Shaping a minibinder for a Clostridium cell wall hydrolase

A surface that mixes aromatic rings with polar groups asks two things of a binder: cover the greasy parts closely, and offer hydrogen bonds to the polar atoms that lose their water in the process. This site on a cell wall hydrolase from Clostridium estertheticum poses that problem, with largely hydrophobic strands bordered by loops carrying serines, amides and more aromatics.

Target sequence: MNLLARLITAEAGGESYIAQVAVGAVVMNRVKSSSFPNSISAVINQKYNGSYQFTCVQNGNIKRPAPASDVKAALAAINGTNPIKNALFFNNGVKKSGSIKIGNMIFM

The starting binder has 73 residues and three helices: NFESVEEEVDAVVRELARRLGLAEPRSEAERRFLRRLRGDVGFLLFQQHSSSDETIEQLERESRRPVARIRAQ

Modelled complex:
């Protein structure tokens, strides 16, 4: 709960509440996927080629406390709120075919 | 020319499996490796914005030793 809330703050702190829930939902979708580790902590701390997939883990931004709204967003995601279907990834780009745009974020 | 994100990932994974000799995996370790590889493909394509060709070249290079270790078991 606390770790997921801090990830949401680090990745989407300036975005809408729905986008913050969506970041949590990506983590939950990964936990359920056979392509990813099967726990929230393992997903958040997952590495690719020796580096963390979430740079906020690498640079220490994950240690910043989350505001109450991001704790609420994390709880919503854990309880199954999911505005992004099966999306496993997000970035700050233009909408692509098969992706979902929420504010400044693209989920795919 | 992909209809969806999933089709792009599937195409890249299929080509990697072919290059690594894993098109017909023979063990649970090989199948598990392919499942994790699929996650890495998506990460490179969509979170790091790598092209399909760059993704294939990078993951083929990086996968040679892990695949050899799996087959040596």
């Amino acid at each position: 709960m606390n770790l997921l809330a801090r990830l949401i703050t680090a990745e989407a702190g300036g975005e809408s509440y729905i986008a913050q829930v969506a970041v949590g939902a990506v983590v939950m979708n990964r936990v359920k996927s056979s392509s990813f580790p099967n726990s929230i902590s393992a997903v958040i701390n997952q590495k690719y080629n020796g580096s963390y997939q979430f740079t906020c883990v690498q640079n220490g931004n994950i240690k910043r406390p989350a505001p109450a709204s991001d704790v609420k967003a994390a709880l919503a995601a854990i309880n199954g709120t999911n505005p992004i279907k099966n999306a496993l990834f997000f970035n700050n780009g233009v909408k692509k075919s098969g992706s979902i745009k929420i504010g400044n974020m693209i989920f795919m | 020319n992909f209809e969806s994100v999933e089709e792009e990932v599937d195409a890249v994974v299929r080509e990697l499996a072919r290059r690594l000799g894993l098109a017909e995996p023979r063990s649970e370790a090989e199948r598990r490796f392919l499942r994790r590889l699929r996650g890495d493909v998506g990460f490179l394509l969509f979170q790091q914005h790598s092209s399909s060709d760059e993704t294939i070249e990078q993951l083929e290079r990086e996968s040679r030793r892990p695949v050899a270790r799996i087959r040596a078991q």

All structures here are models, and the binding effects estimated from them have not been tested in the lab.

At the start, the binder's second helix supplies most of the interface. Its F46 lies against target F89 and M108, its Q47 hydrogen bonds to target R30, and its R35 meets target S34 and S35. Binder D40, F43 and L44 gather around target Y48, joined by Q58, L59 and E62 from the third helix. Each variant is made from, and compared with, the best design so far, called the parent.

1. F46->Y + E62->G gives a predicted gain. In helix 2, the tyrosine keeps the phenylalanine's packing against target F89 and M108 and its backbone hydrogen bond to target N91. In helix 3, glycine gives up the glutamate's hydrogen bonds to target Y48 and N49. Other contacts with target Y48 loosen, while binder D40 gains a hydrogen bond to target Q53 and binder Q47 settles against target F90. That rearrangement may be the benefit, though neither mutation can take the credit alone. Both carry forward.

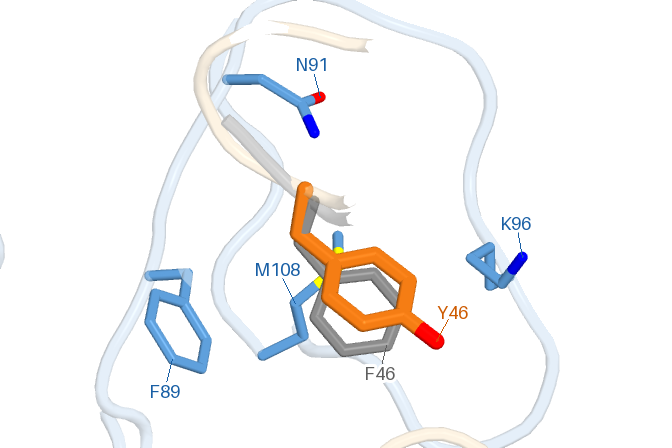
F46->Y beside target F89, N91, K96 and M108, with the old side chain in gray, the new one in orange and target residues in blue. These views use one predicted model apiece and draw its polar contacts as dashes; the text counts only contacts that most of the models share.

2. L44->Y brings a predicted loss. Either side chain at this helix 2 position rests on target Y48. With tyrosine, binder D40 and L59 also reach that ring, but binder F43 leaves it and binder V5 comes off target M108. The larger residue seems to displace useful packing, and leucine stays.

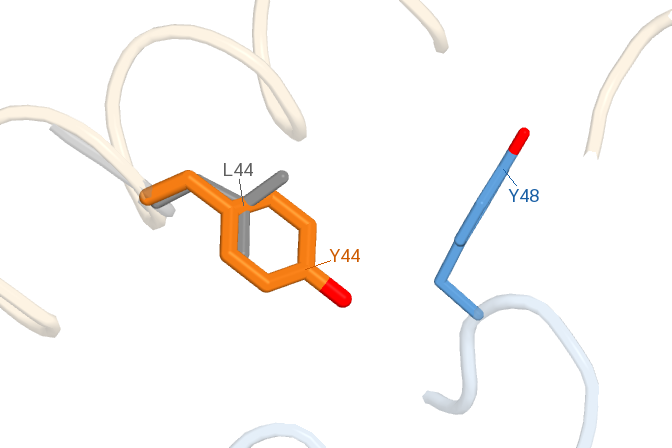
L44->Y next to target Y48.

3. G42->M + Q48->D causes a large predicted loss. In the parent, G42 of helix 2 grazes target F89, and Q48 in the following loop lies at the edge of target Y48 and Q53. The variant cannot be placed reliably on the target, so its contacts are unknown. Methionine may crowd a close approach, but the aspartate's charge could also be responsible.

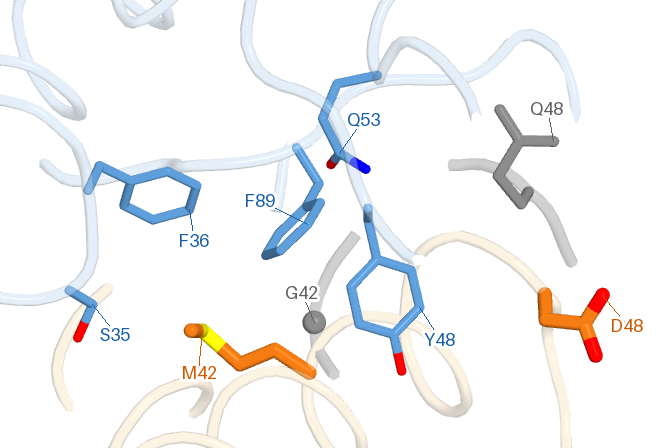
G42->M + Q48->D with target S35, F36, Y48, Q53 and F89.

4. With G39->M, the result is a large predicted loss. This helix 2 glycine sits just within reach of target S35, F36 and F89, and methionine leaves the model without a dependable binding arrangement. Light contact need not mean spare room: the absence of a side chain probably lets the helix lie close to the target.

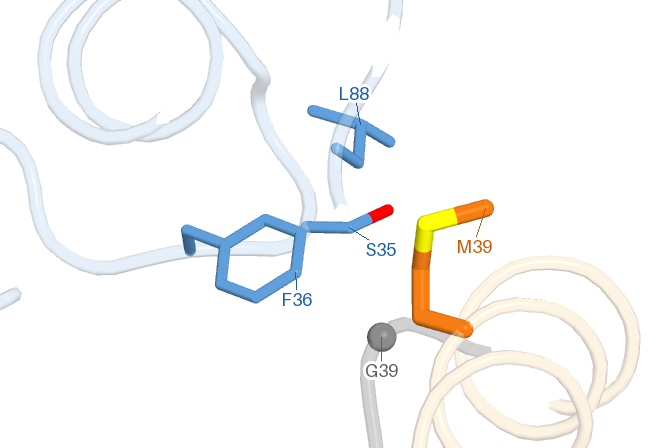
G39->M near target S35, F36 and L88.

5. V5->L, in helix 1, yields a predicted loss. Leucine leans on target M108 just as valine does, and binder F2 adds a contact with target K85. The contacts do not explain the setback, and the parent keeps its valine.

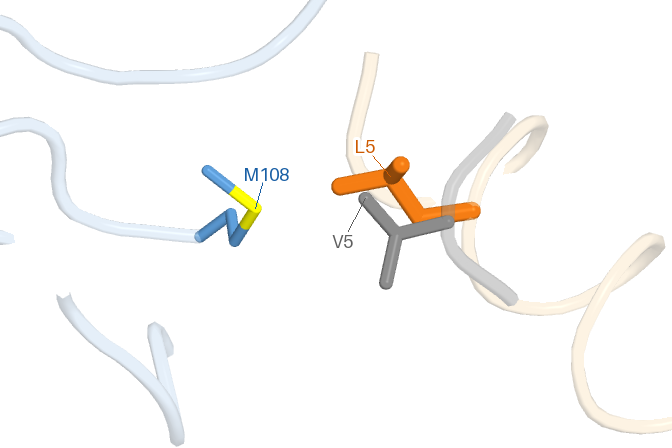
V5->L alongside target M108.

6. E8->W + G39->W produces a large predicted loss. Binder E8, in helix 1, has no consistent partner on the target, whereas G39 skirts target S35, F36 and F89. No convincing complex emerges with the tryptophans. Crowding at position 39 is the likelier cause, given variant 4, although a cost at position 8 cannot be excluded.

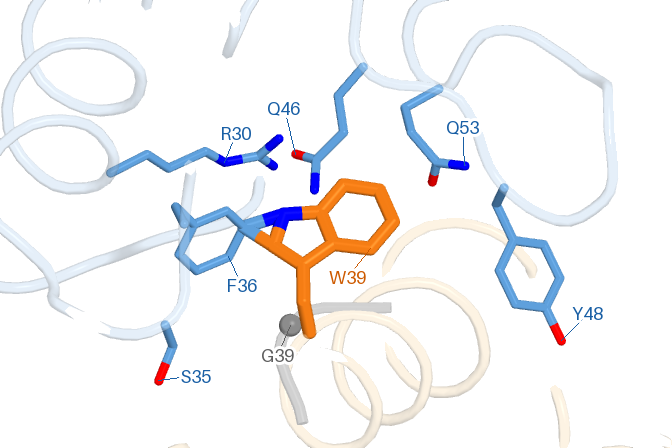
G39->W among target R30, S35, F36, Q46, Y48 and Q53.

7. For G42->F + Q58->H, the predicted loss is large. The parent's G42 brushes target F89, and its Q58 in helix 3 makes a backbone hydrogen bond with target N49. The variant's placement is too uncertain to assign new contacts. As in variant 3, added bulk at position 42 is a plausible obstacle, but again it arrives with a second mutation.

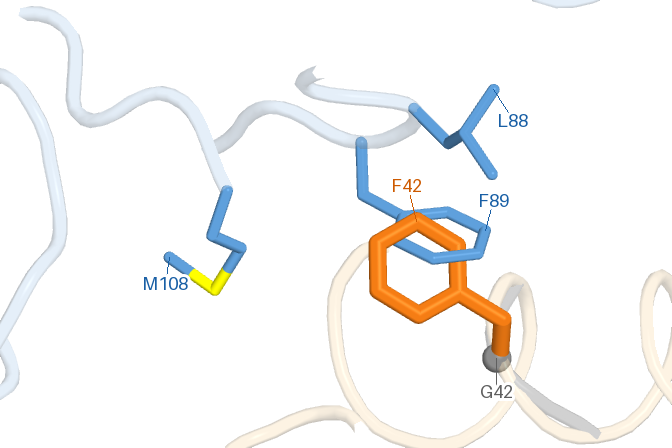
G42->F, overlaid on the parent's pose, with target L88, F89 and M108.

8. Q48->H earns a predicted gain. The glutamine in this binder loop has only glancing contact with target Y48 and Q53, and the histidine only with target Y48. As the sole mutation it deserves the credit, though the contacts offer no clear reason. H48 becomes part of the parent.

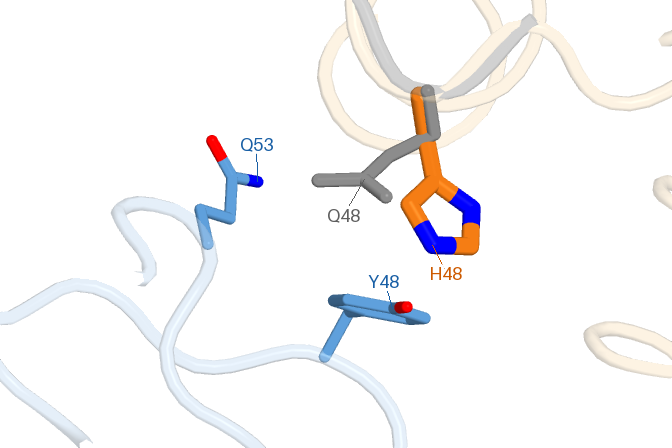
Q48->H beside target Y48 and Q53.

9. R38->M + D40->E, both in helix 2, leads to a large predicted loss. Methionine retains the arginine's faint contact with target S35 and also grazes target F89. Glutamate, one carbon longer than aspartate, lies against target Y48 instead of hydrogen bonding to target Q53. Farther away, binder E3 gains a backbone hydrogen bond with target S97, but binder F2 leaves target N86, A87 and I100. Keeping the charge at position 40 does not keep its bond here, though either mutation could be behind the loss.

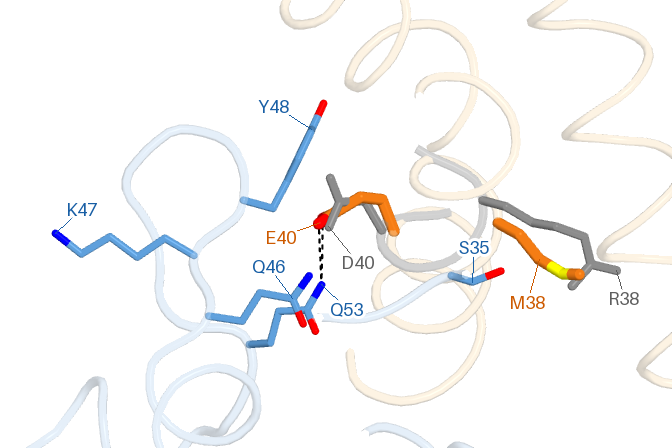
R38->M + D40->E with target S35, Q46, K47, Y48 and Q53.

10. L59->V comes out as a predicted loss. This helix 3 position swaps a marginal contact with target N49 for one with target Y48. Binder D40 and Q58 now press against that tyrosine, while binder F2 loses its hold on target N86, A87 and I100. A small change at one edge of the interface may shift the binder enough to cost packing at another.

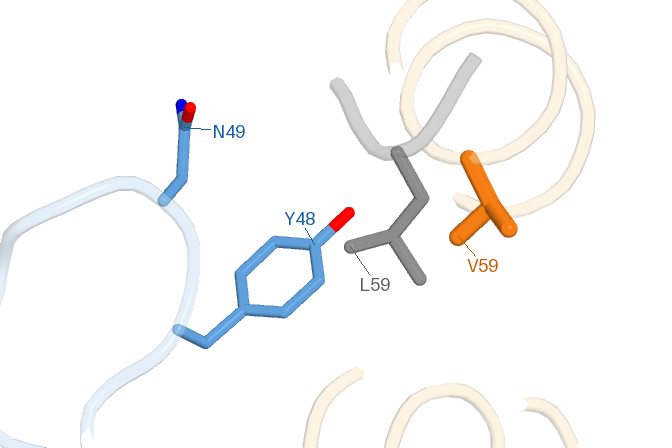
L59->V near target Y48 and N49.

11. H49->N + R71->K delivers a predicted gain. In the loop after helix 2, the binder's histidine simply rests against target N91, whereas asparagine hydrogen bonds to it. Amides pair well because each can both donate and accept. Binder position 71, in helix 3, has no lasting target contact as either residue, so the new bond is the more plausible cause, although it is not tested alone. Both mutations join the parent.

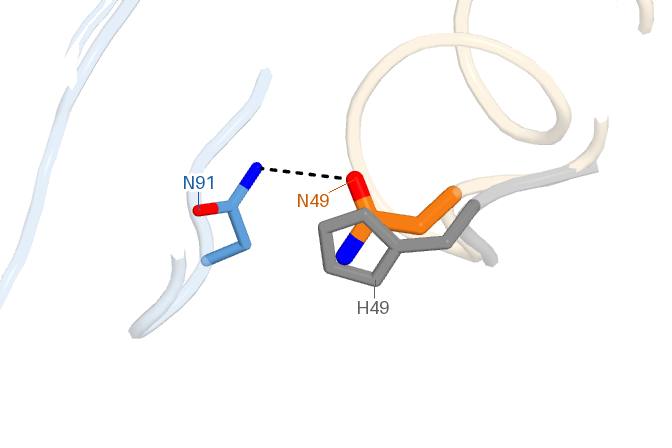
H49->N facing target N91.

12. D40->I + L59->V results in a predicted loss. Isoleucine cannot make the aspartate's hydrogen bond to target Q53 and lies on target Y48 instead. Binder position 59, formerly just touching target N49, now packs and forms a backbone hydrogen bond with target Y48. Binder F43 moves from that ring toward target R30 and F54, binder L44 also leaves the ring, and binder N49 loses its bond to target N91. A new bond from binder H48 to the backbone of target Q53 apparently fails to compensate.

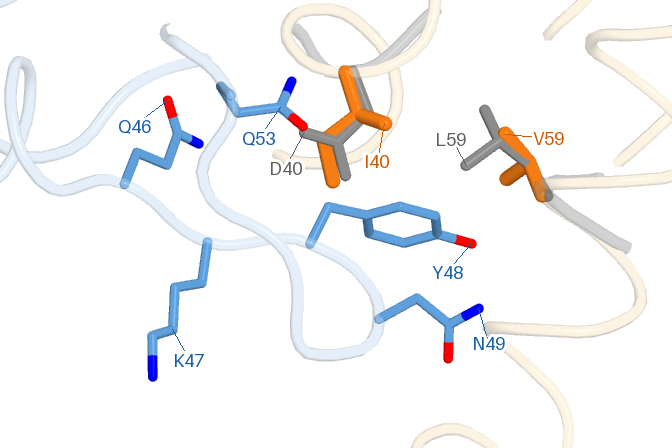
D40->I + L59->V with target Q46, K47, Y48, N49 and Q53.

13. R35->H + R36->T incurs a large predicted loss. These helix 2 arginines cover a target loop: R35 lies along target S34 with a backbone hydrogen bond to target S35, and R36 rests on target F36 and P37. Without them, the model finds no trustworthy fit. Arginine's long chain offers packing surface as well as charge, and the shorter replacements may lack the reach.

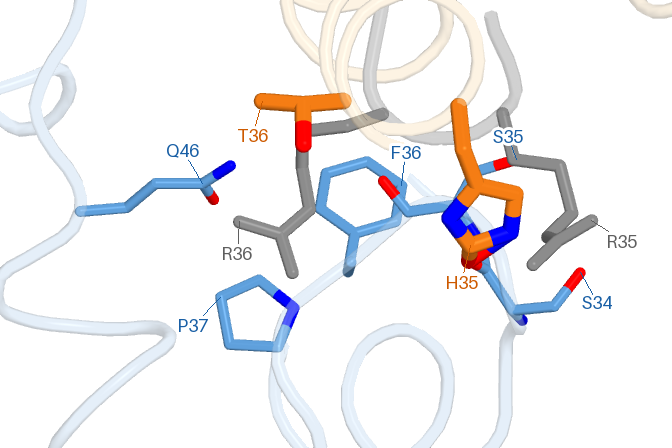
R35->H + R36->T by target S34, S35, F36, P37 and Q46.

14. E8->D + Y46->F leaves predicted binding essentially unchanged. Binder position 8 still has no regular target partner. Phenylalanine, like tyrosine, covers target F89 and M108 and keeps the backbone bond to target N91. This suggests that the hydroxyl matters little, and that the gain in variant 1 may owe more to E62->G. The parent is retained, with E8 and Y46.

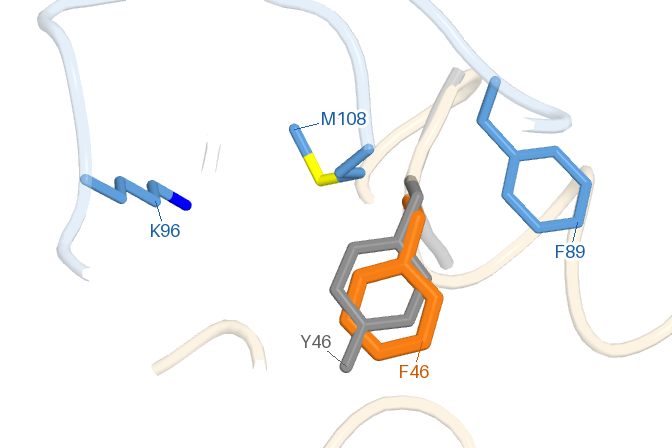
Y46->F beside target F89, K96 and M108.

15. From V5->M + Q47->L comes a large predicted loss. In the parent, V5 meets target M108, while Q47 hydrogen bonds to target R30 and lies against target F90. The variant has no reliably modeled position. Leucine offers no side-chain acceptor for the target's arginine, a likely cost, but variant 5 shows that position 5 is sensitive too.

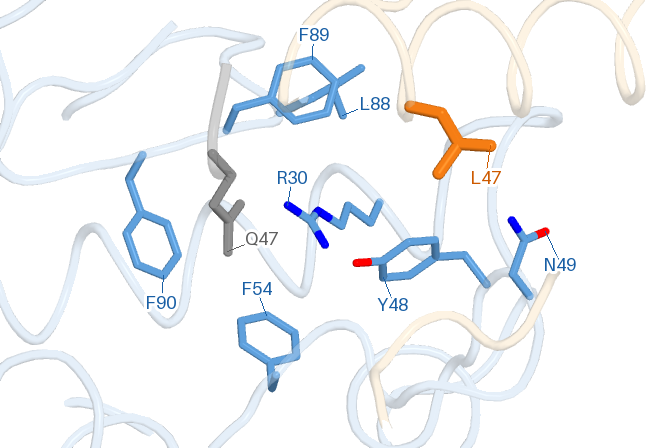
Q47->L, superimposed on the parent's pose, with target residues including R30, F54, F89 and F90.

16. D40->I on its own gives a predicted loss. Once more, the hydrogen bond to target Q53 gives way to packing against target Y48. Binder L59 and S63 engage that tyrosine as binder F43 and L44 release it, and the bond from binder N49 to target N91 disappears. The isoleucine is therefore enough to reproduce much of the rearrangement in variant 12.

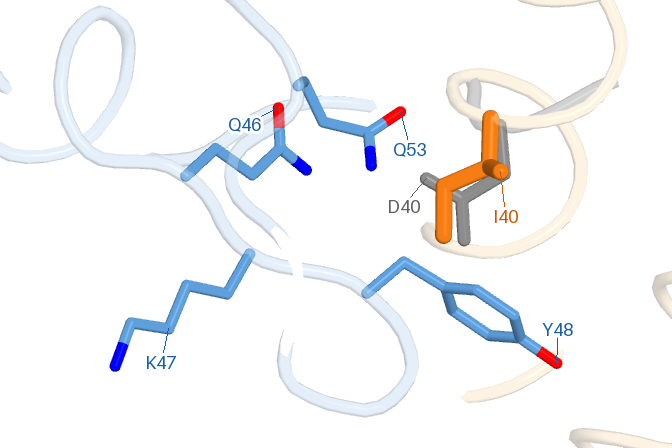
D40->I amid target Q46, K47, Y48 and Q53.

17. L59->V, now on the parent carrying N49 and K71, shows a large predicted loss. Its slight contact again moves from target N49 to target Y48. This time binder D40 and Q58 lose their hydrogen bonds with target Q53 and N49, respectively, and binder Q47 parts from target F90. Leucine may help position the helices despite scarcely meeting the target. The loss is greater than with D40->I alongside it in variant 12, so these effects do not simply add.

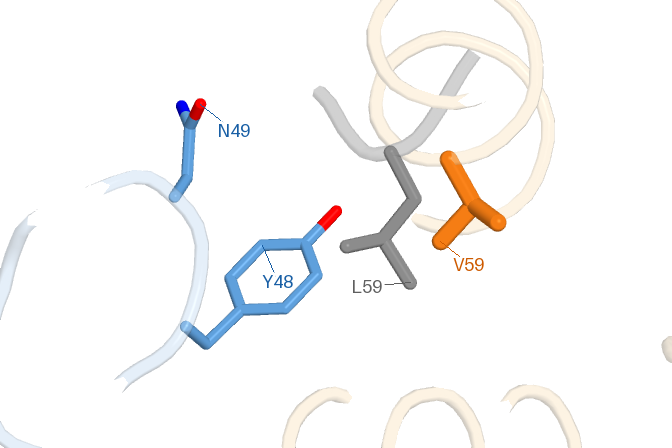
L59->V with target Y48 and N49.

18. R36->M + G39->H registers a large predicted loss. The parent's R36 lies over target F36 and P37, and its G39 skims target S35, F36 and F89. The variant settles into no credible complex. Removing the arginine may contribute, but the result matches both earlier variants with a bulky residue at position 39.

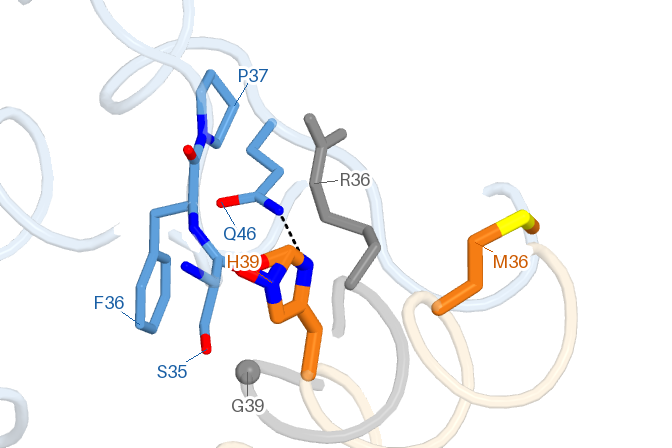
R36->M + G39->H near target S35, F36, P37 and Q46.

The best design overall is variant 11, which carries F46->Y + Q48->H + H49->N + E62->G + R71->K. It represents a large predicted gain over the start, and its interface is modeled with confidence.

Final sequence: NFESVEEEVDAVVRELARRLGLAEPRSEAERRFLRRLRGDVGFLLYQHNSSSDETIEQLERGSRRPVARIKAQ

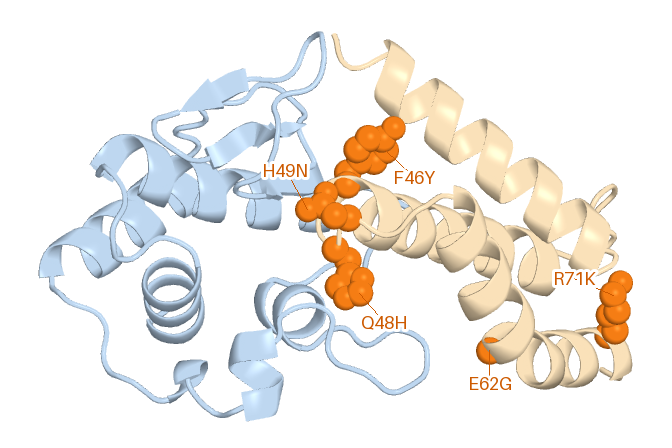
The final complex, with the target in pale blue, the binder in pale orange and side chains that differ from the start as orange spheres.

For this target, the predictions favor a binder whose second helix lies close to the surface and carries most of the interface. They favor an aromatic ring at binder position 46, either tyrosine or phenylalanine, over target F89 and M108, with hydrophobic F43 and L44 against target Y48. The long side chains of binder R35 and R36 cover the target loop from S34 to P37. Near the binder's N terminus, F2 lies on target N86, A87, I100 and M108, and compact V5 is preferred to leucine beside target M108.

The favored polar pairs are binder D40 with target Q53, binder Q47 with target R30 and binder N49 with target N91, supported by the backbone bond between binder Q58 and target N49. At the margins, the models prefer histidine at binder position 48 and leucine at 59.

The predictions argue against bulk at binder G39 and probably at G42, although the latter is only changed alongside other mutations. They also discourage trading the hydrogen bond of binder D40 for more packing on target Y48, or enlarging binder L44 to tyrosine. Extra contact with target Y48 repeatedly comes at the expense of contacts elsewhere, and with weaker predicted binding.